Interviewer: The target is lithostathine-1-alpha-like, from Metatheria.

Target sequence: MLSAMISPSFSGLLFTCLLLPGLTQSQEKALGSPSARSSCSPGFGFHGSHCYGLLGPKETWNPAELLCLGYPSGHLVSLFNEAEVSFVATMMVENDIGENPVWIGLHDPNKNRRWRWSSSALYLYQAWGKGSPSRTSSKYCVSLTSESDFQSWKDEPCHKQYKFPASSQPREKKPEEEFGILLLWSQRRAMVKKNEPVPRLLHP

Starting minibinder: MTLAEKYYEKAIKIFREKDDEKRKKKLEKLGKKLRKDIKEELENSDDYEELIKMLLIYLLITQELGVEERREELIQEMKEMLN

This is the structural model for those sequences.
Amino acid sequence: MLSAMISPSFSGLLFTCLLLPGLTQSQEKALGSPSARSSCSPGFGFHGSHCYGLLGPKETWNPAELLCLGYPSGHLVSLFNEAEVSFVATMMVENDIGENPVWIGLHDPNKNRRWRWSSSALYLYQAWGKGSPSRTSSKYCVSLTSESDFQSWKDEPCHKQYKFPASSQPREKKPEEEFGILLLWSQRRAMVKKNEPVPRLLHP
Amino acid sequence: MTLAEKYYEKAIKIFREKDDEKRKKKLEKLGKKLRKDIKEELENSDDYEELIKMLLIYLLITQELGVEERREELIQEMKEMLN
Repeated sequence: MLSAMISPSFSGLLFTCLLLPGLTQSQEKALGSPSARSSCSPGFGFHGSHCYGLLGPKETWNPAELLCLGYPSGHLVSLFNEAEVSFVATMMVENDIGENPVWIGLHDPNKNRRWRWSSSALYLYQAWGKGSPSRTSSKYCVSLTSESDFQSWKDEPCHKQYKFPASSQPREKKPEEEFGILLLWSQRRAMVKKNEPVPRLLHP
Repeated sequence: MTLAEKYYEKAIKIFREKDDEKRKKKLEKLGKKLRKDIKEELENSDDYEELIKMLLIYLLITQELGVEERREELIQEMKEMLN
């Protein structure tokens, strides 16, 4: 049972779901639906196993991220490669954003020039525009610039008001890893309620 | 509506408050209630997705208020509760 689902997110790994009817059936129905792409929220487009949508009205960064949380695993977009950048950029052009920047999920929450995605994804891919990130204080949020055709990033004051692309998951959800300690907590409480041994922590 | 959804709707309304002082006062109150409910959910619930959503909302509140230490204190308390 566990061997098929051991490697990534164990308790959210419901490949044993084929043997655990409640969770397996739920995920299989979502994954096996005739149109997985139609499982994106209205106005969102499917690309690379994620759903993307342009949201407005214009917001400062914090409420923009909050609005994205209203979608399944929703966040301001995270960008991991040039294909995702191109998809999001095309979406901005198709929605006729004009000369306005848009927010993305990259920010500096501790004000120490260490950039993090709001989704908690690893910050590896970079697409900073020339002269960005600046050395100027008070620019702790990141936009896609219209002058780069939404290809490049610029650090900005978080109180600026922009539209924002969101990313979310199709209606089938996978456990998020940003709070891995809570995932292990959930596993432990479920096993305690069933009077089973508490599993060892596999991933910090 | 779930508890996370109730906090989400309250937070949306408060973040739209144009008066900075009123918004921050309301966020202080909401943050205190949410912090208490997060700890109660950690003790009493199996709904890990609910808890993650509540935590994400709490993080945005602390970021808007500029009180990163409250986030760190909560995370430390949660770690101790899991020991």

All structures and binding effects here are computed, and none has been tested by experiment. What does the binder substitution p.Arg71Leu do?

Designer: Predicted binding is much weaker. Arg71, in the binder's fourth helix, hydrogen-bonds to target Asn110. Leucine cannot make that bond and lies against target Phe10 in a different pose. The starting design remains the parent, the best so far.

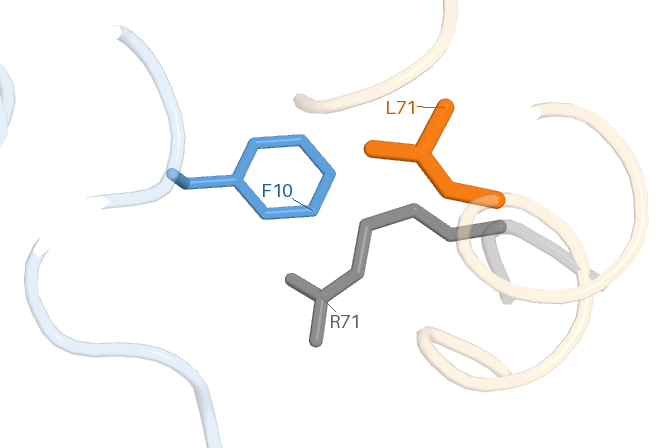
Binder p.Arg71Leu near target Phe10, with the old side chain gray, the new one orange and target residues blue. In every panel, a dashed line is a polar contact in that particular model; the description keeps to bonds found in a majority of the models.

Interviewer: What about p.Ile12Leu in the first helix?

Designer: It is predicted to be neutral. Either isomer rests on target Leu66 and Leu67, suggesting that this hydrophobic contact tolerates a change in branching. The parent keeps isoleucine.

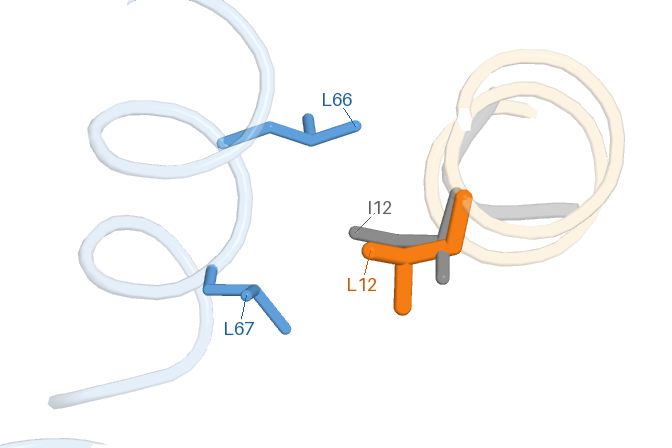
Binder p.Ile12Leu beside target Leu66 and Leu67.

Interviewer: And p.Glu64Asp in the third helix?

Designer: That mutant is far inferior by the score. Glutamate hydrogen-bonds to target Asn62, whereas aspartate hardly reaches it, and the pose changes. The charge is the same, so the shorter side chain is the likely cause in this parent.

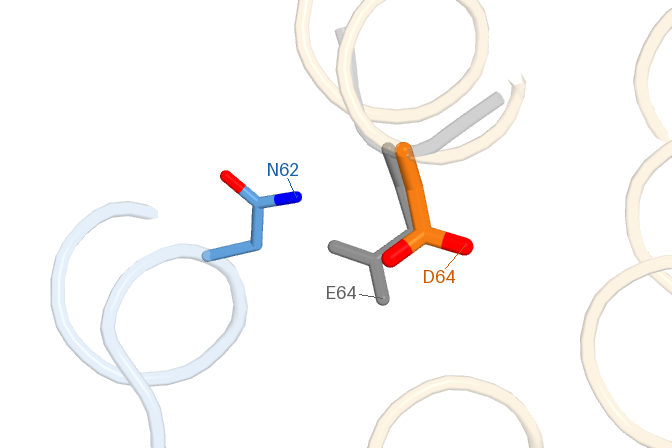
Binder p.Glu64Asp beside target Asn62.

Interviewer: How does p.Phe15Ala fare with p.Leu82Phe?

Designer: The pair is predicted to be strongly deleterious. In the parent, first-helix Phe15 covers target Pro63 and Leu66, while fourth-helix Leu82 meets target Ile181 and Trp185. The mutant has no reliable pose. Removing one ring may cost hydrophobic contact and adding another may cause crowding, but the effects cannot be separated.

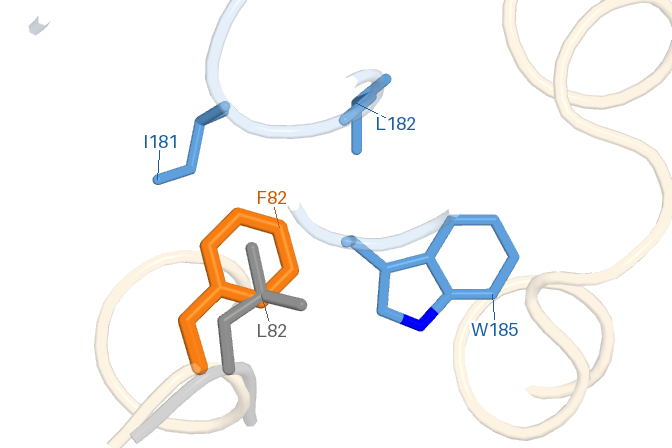
Binder p.Leu82Phe, overlaid on the parent's pose, with target Ile181, Leu182 and Trp185.

Interviewer: What happens with p.Ile57Leu?

Designer: Predicted binding is far weaker, and the binder's placement becomes uncertain. This third-helix isoleucine only grazes target Leu66 and Leu69, so its contacts do not explain so large a loss.

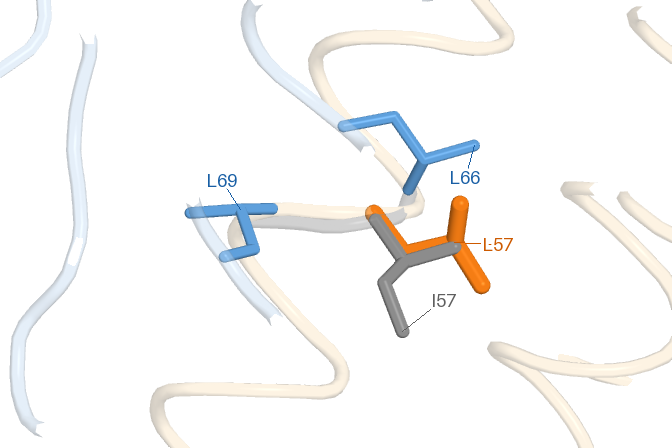
Binder p.Ile57Leu, overlaid on the parent's pose, with target Leu66 and Leu69.

Interviewer: And p.Ala11Leu?

Designer: It is far inferior by the score. The small first-helix alanine sits against target Leu66. Leucine may be too bulky there, though no dependable pose is available to confirm that.

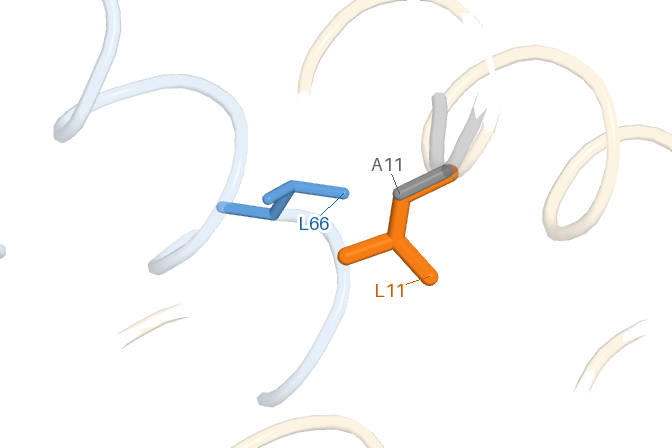
Binder p.Ala11Leu, overlaid on the parent's pose, with target Leu66.

Interviewer: What comes of p.Tyr8Arg with p.Tyr48Ala?

Designer: Predicted binding is stronger, and this mutant becomes the parent. In the first helix, arginine's long side chain preserves tyrosine's contacts with target Leu66, Leu69 and Gly70, while the hydrogen bond to the target backbone moves from Leu67 to Leu66. In the third helix, Ala48 touches target Trp185, giving up tyrosine's packing against target Pro175 and Leu182 and its bond to the Glu176 backbone. Either substitution could account for the gain.

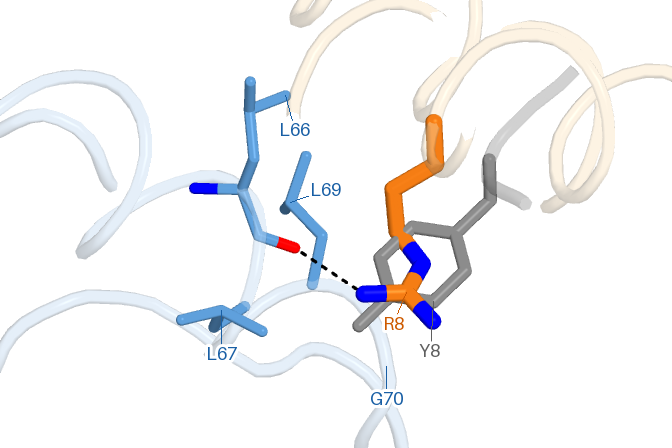
Binder p.Tyr8Arg with target Leu66, Leu67, Leu69 and Gly70.

Interviewer: How about p.Arg8Ala with p.Leu51Gln?

Designer: Together they are predicted to be deleterious. Ala8 loses the backbone bond and only brushes target Leu66. Third-helix Leu51 lies against target Leu182, whereas glutamine just skims target Trp185. Both remove nonpolar contact, which new contacts elsewhere apparently fail to replace.

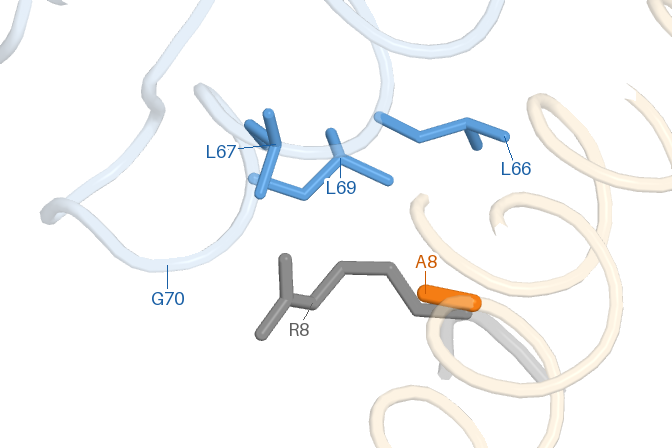
Binder p.Arg8Ala with target Leu66, Leu67, Leu69 and Gly70.

Interviewer: What does p.Leu55Glu do?

Designer: It is superior by the score and is carried forward. This third-helix position trades packing against target Phe179 for a salt bridge with target Arg188. The pose shifts, bringing binder Leu51 onto target Trp185 and binder Ile52 onto target Ile181, so the charge pair may be only part of the benefit.

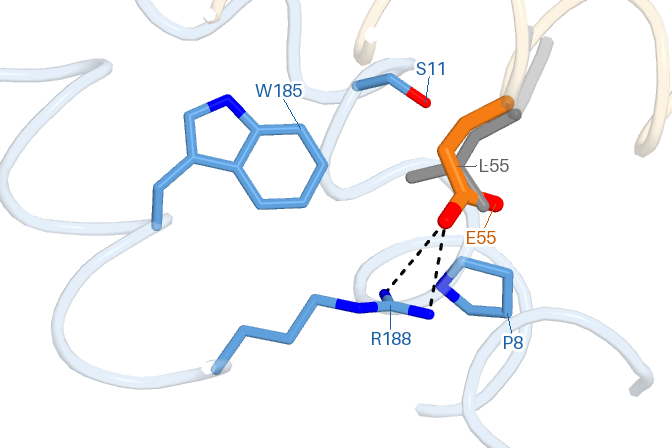
Binder p.Leu55Glu with target Pro8, Ser11, Trp185 and Arg188.

Interviewer: And p.Arg16Asn, p.Leu42Glu and p.Arg71Asp together?

Designer: Predicted binding is about the same, so the parent stays. First-helix Asn16 loses arginine's salt bridge to target Glu59. Second-helix Glu42 still leans on target Trp185 but loses a backbone hydrogen bond to target Arg189. Binder position 71 has no stable contact either way. The shifted pose sets binder Leu74 against target Arg188, perhaps compensating.

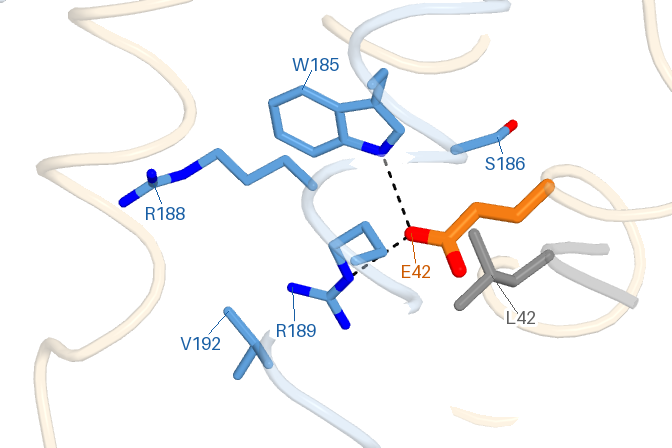
Binder p.Leu42Glu with target Trp185, Arg188 and Arg189.

Interviewer: What if p.Arg16Asn comes with p.Leu74Gln?

Designer: That is predicted to be neutral. The bridge to target Glu59 disappears again, suggesting it is dispensable. In the binder's fourth helix, neither the parent's Leu74 nor the glutamine steadily engages the target.

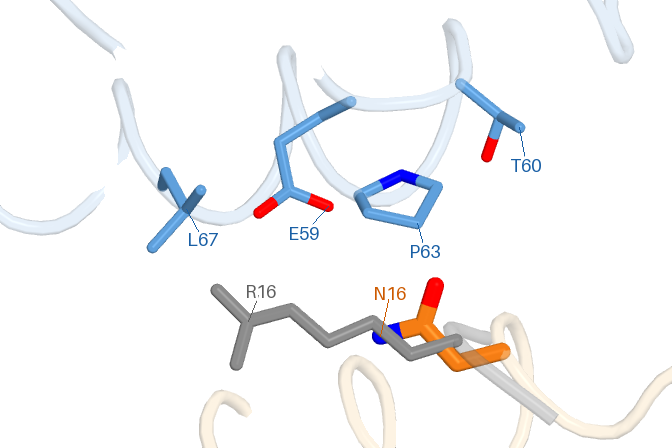
Binder p.Arg16Asn with target Glu59, Thr60, Pro63 and Leu67.

Interviewer: How does p.Arg71Leu fare in this parent?

Designer: It is level by the score and is not kept. Neither side chain holds a steady target contact. Arginine now has no bond to target Asn110 to lose, which may explain the contrast with the starting design.

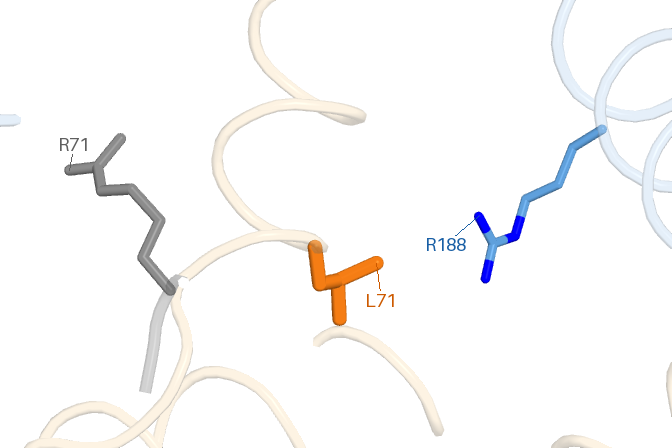
Binder p.Arg71Leu with target Arg188.

Interviewer: What about p.Arg8Glu, p.Phe15Ile and p.Arg70Glu?

Designer: Predicted binding is much weaker, with no trustworthy pose. Glutamate cannot donate arginine's hydrogen bond to the target's Leu66 backbone, and isoleucine lacks the ring that covers target Asn62, Pro63 and Leu66. The binder's fourth-helix Arg70 only grazes target Arg200. The first-helix substitutions are plausible causes, but neither is isolated.

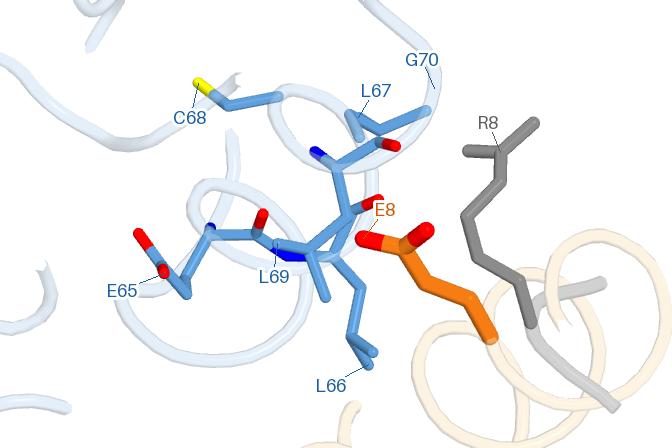
Binder p.Arg8Glu, overlaid on the parent's pose, with target Glu65 through Gly70.

Interviewer: And p.Glu55Leu, p.Leu59Lys and p.Arg71Leu?

Designer: The combination is predicted to be beneficial and becomes the parent. Restoring Leu55 gives up the bridge to target Arg188, but in a shifted pose binder Leu55, Leu56 and Leu71 all gather on target Phe179. Third-helix Lys59 replaces a leucine that has no steady contact and hydrogen-bonds to target Ser120, despite the like charge of target Arg116 nearby. The hydrophobic cluster and new bond may outweigh those costs, though no single substitution can take the credit.

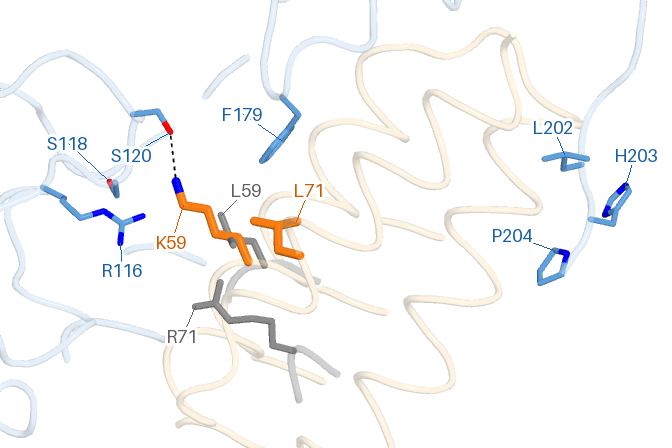
Binder p.Leu59Lys and p.Arg71Leu with target Arg116, Ser118, Ser120 and Phe179.

Interviewer: What follows from p.Ala11Met, p.Glu43Val and p.Leu71Trp?

Designer: This mutant is inferior by the score. Met11 still meets target Leu66, Trp71 still meets target Phe179, and second-helix Val43 gains a backbone hydrogen bond to target Arg189. Binder Arg16 and Ile57 lose contact with target Pro63 and Leu66, respectively. Added bulk may disturb the fit, but the contacts give no clear explanation.

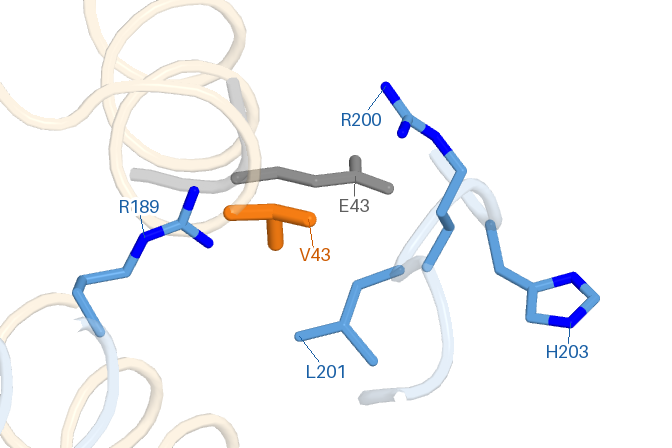
Binder p.Glu43Val with target Arg189, Arg200, Leu201 and His203.

Interviewer: How about p.Phe15Leu with p.Asp47Ser?

Designer: Predicted binding is essentially unchanged, and neither is kept. Leucine covers target Asn62, Pro63 and Leu66 as phenylalanine does, so an aromatic ring seems unnecessary. The binder's loop position 47 only skims target Trp185 with either residue.

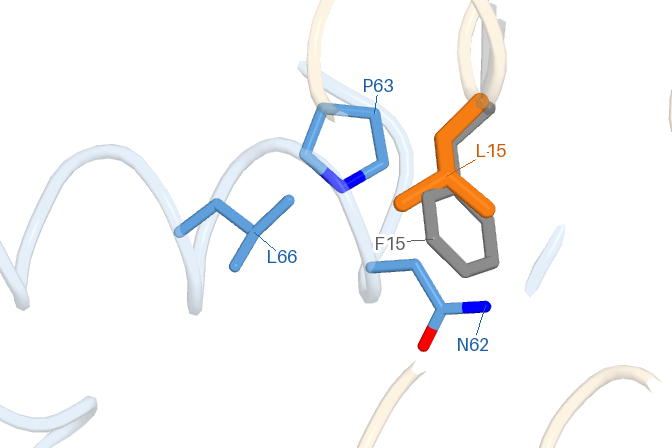
Binder p.Phe15Leu with target Asn62, Pro63 and Leu66.

Interviewer: And p.Glu64Gly?

Designer: It is predicted to be neutral, leaving the parent in place. Glu64 now scarcely meets target Asn62, and glycine makes no lasting contact. Unlike the starting design, this parent has no hydrogen bond there to lose, which probably explains the tolerance.

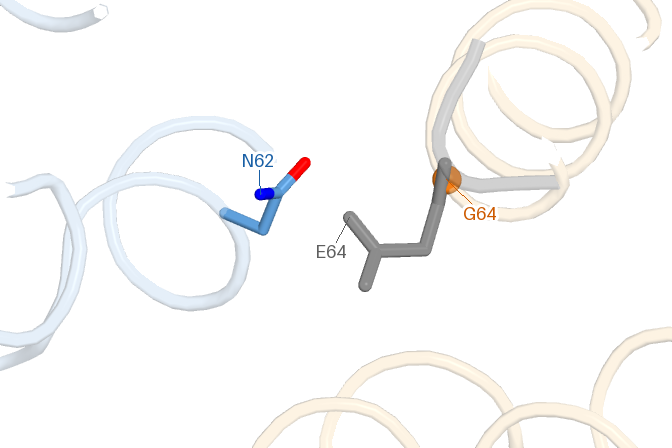
Binder p.Glu64Gly beside target Asn62.

Interviewer: Which design ranks highest overall?

Designer: The one carrying p.Tyr8Arg, p.Tyr48Ala, p.Leu59Lys and p.Arg71Leu, with position 55 back at leucine. Its predicted binding is much stronger than the starting design's, and its interface is modelled with confidence.

Final sequence: MTLAEKYREKAIKIFREKDDEKRKKKLEKLGKKLRKDIKEELENSDDAEELIKMLLIYKLITQELGVEERLEELIQEMKEMLN

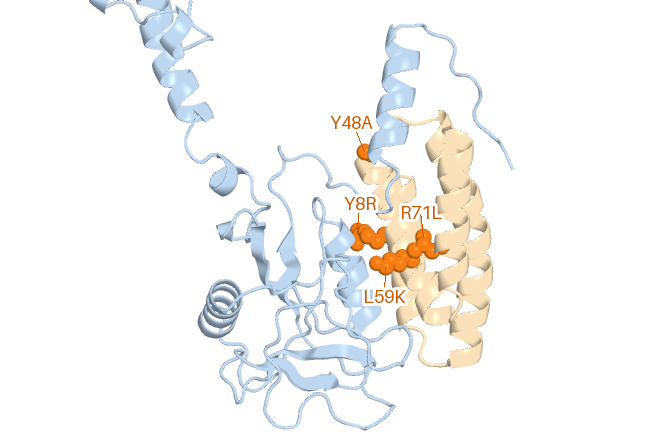
The final complex, with the target pale blue, the binder pale orange and side chains that differ from the start as orange spheres.

Interviewer: What does this target want from a binder?

Designer: The predictions favor covering two hydrophobic patches. Around target Leu66 and Leu69, they favor a binder with a long hydrogen-bond donor such as arginine at 8, a small alanine at 11, isoleucine or leucine at 12, and phenylalanine or leucine at 15, supported by Ile57 and Leu60.

At the other patch, binder Ile52, Leu55, Leu56, Leu71 and Ile75 surround target Phe179, while binder Leu42, Ala48, Leu51 and Leu82 meet target Trp185. Polar contacts accompany this packing, including binder Lys59 with target Ser120 and binder Glu68 with target Arg116.

In the binder, the predictions argue against leucine at 11 or 57 and, from combined substitutions only, against alanine or glutamate at 8 and alanine or isoleucine at 15. Positions 64 and 71 depend on the pose: the predictions favor keeping their polar side chains where they hydrogen-bond to the target, and tolerate replacement where they do not.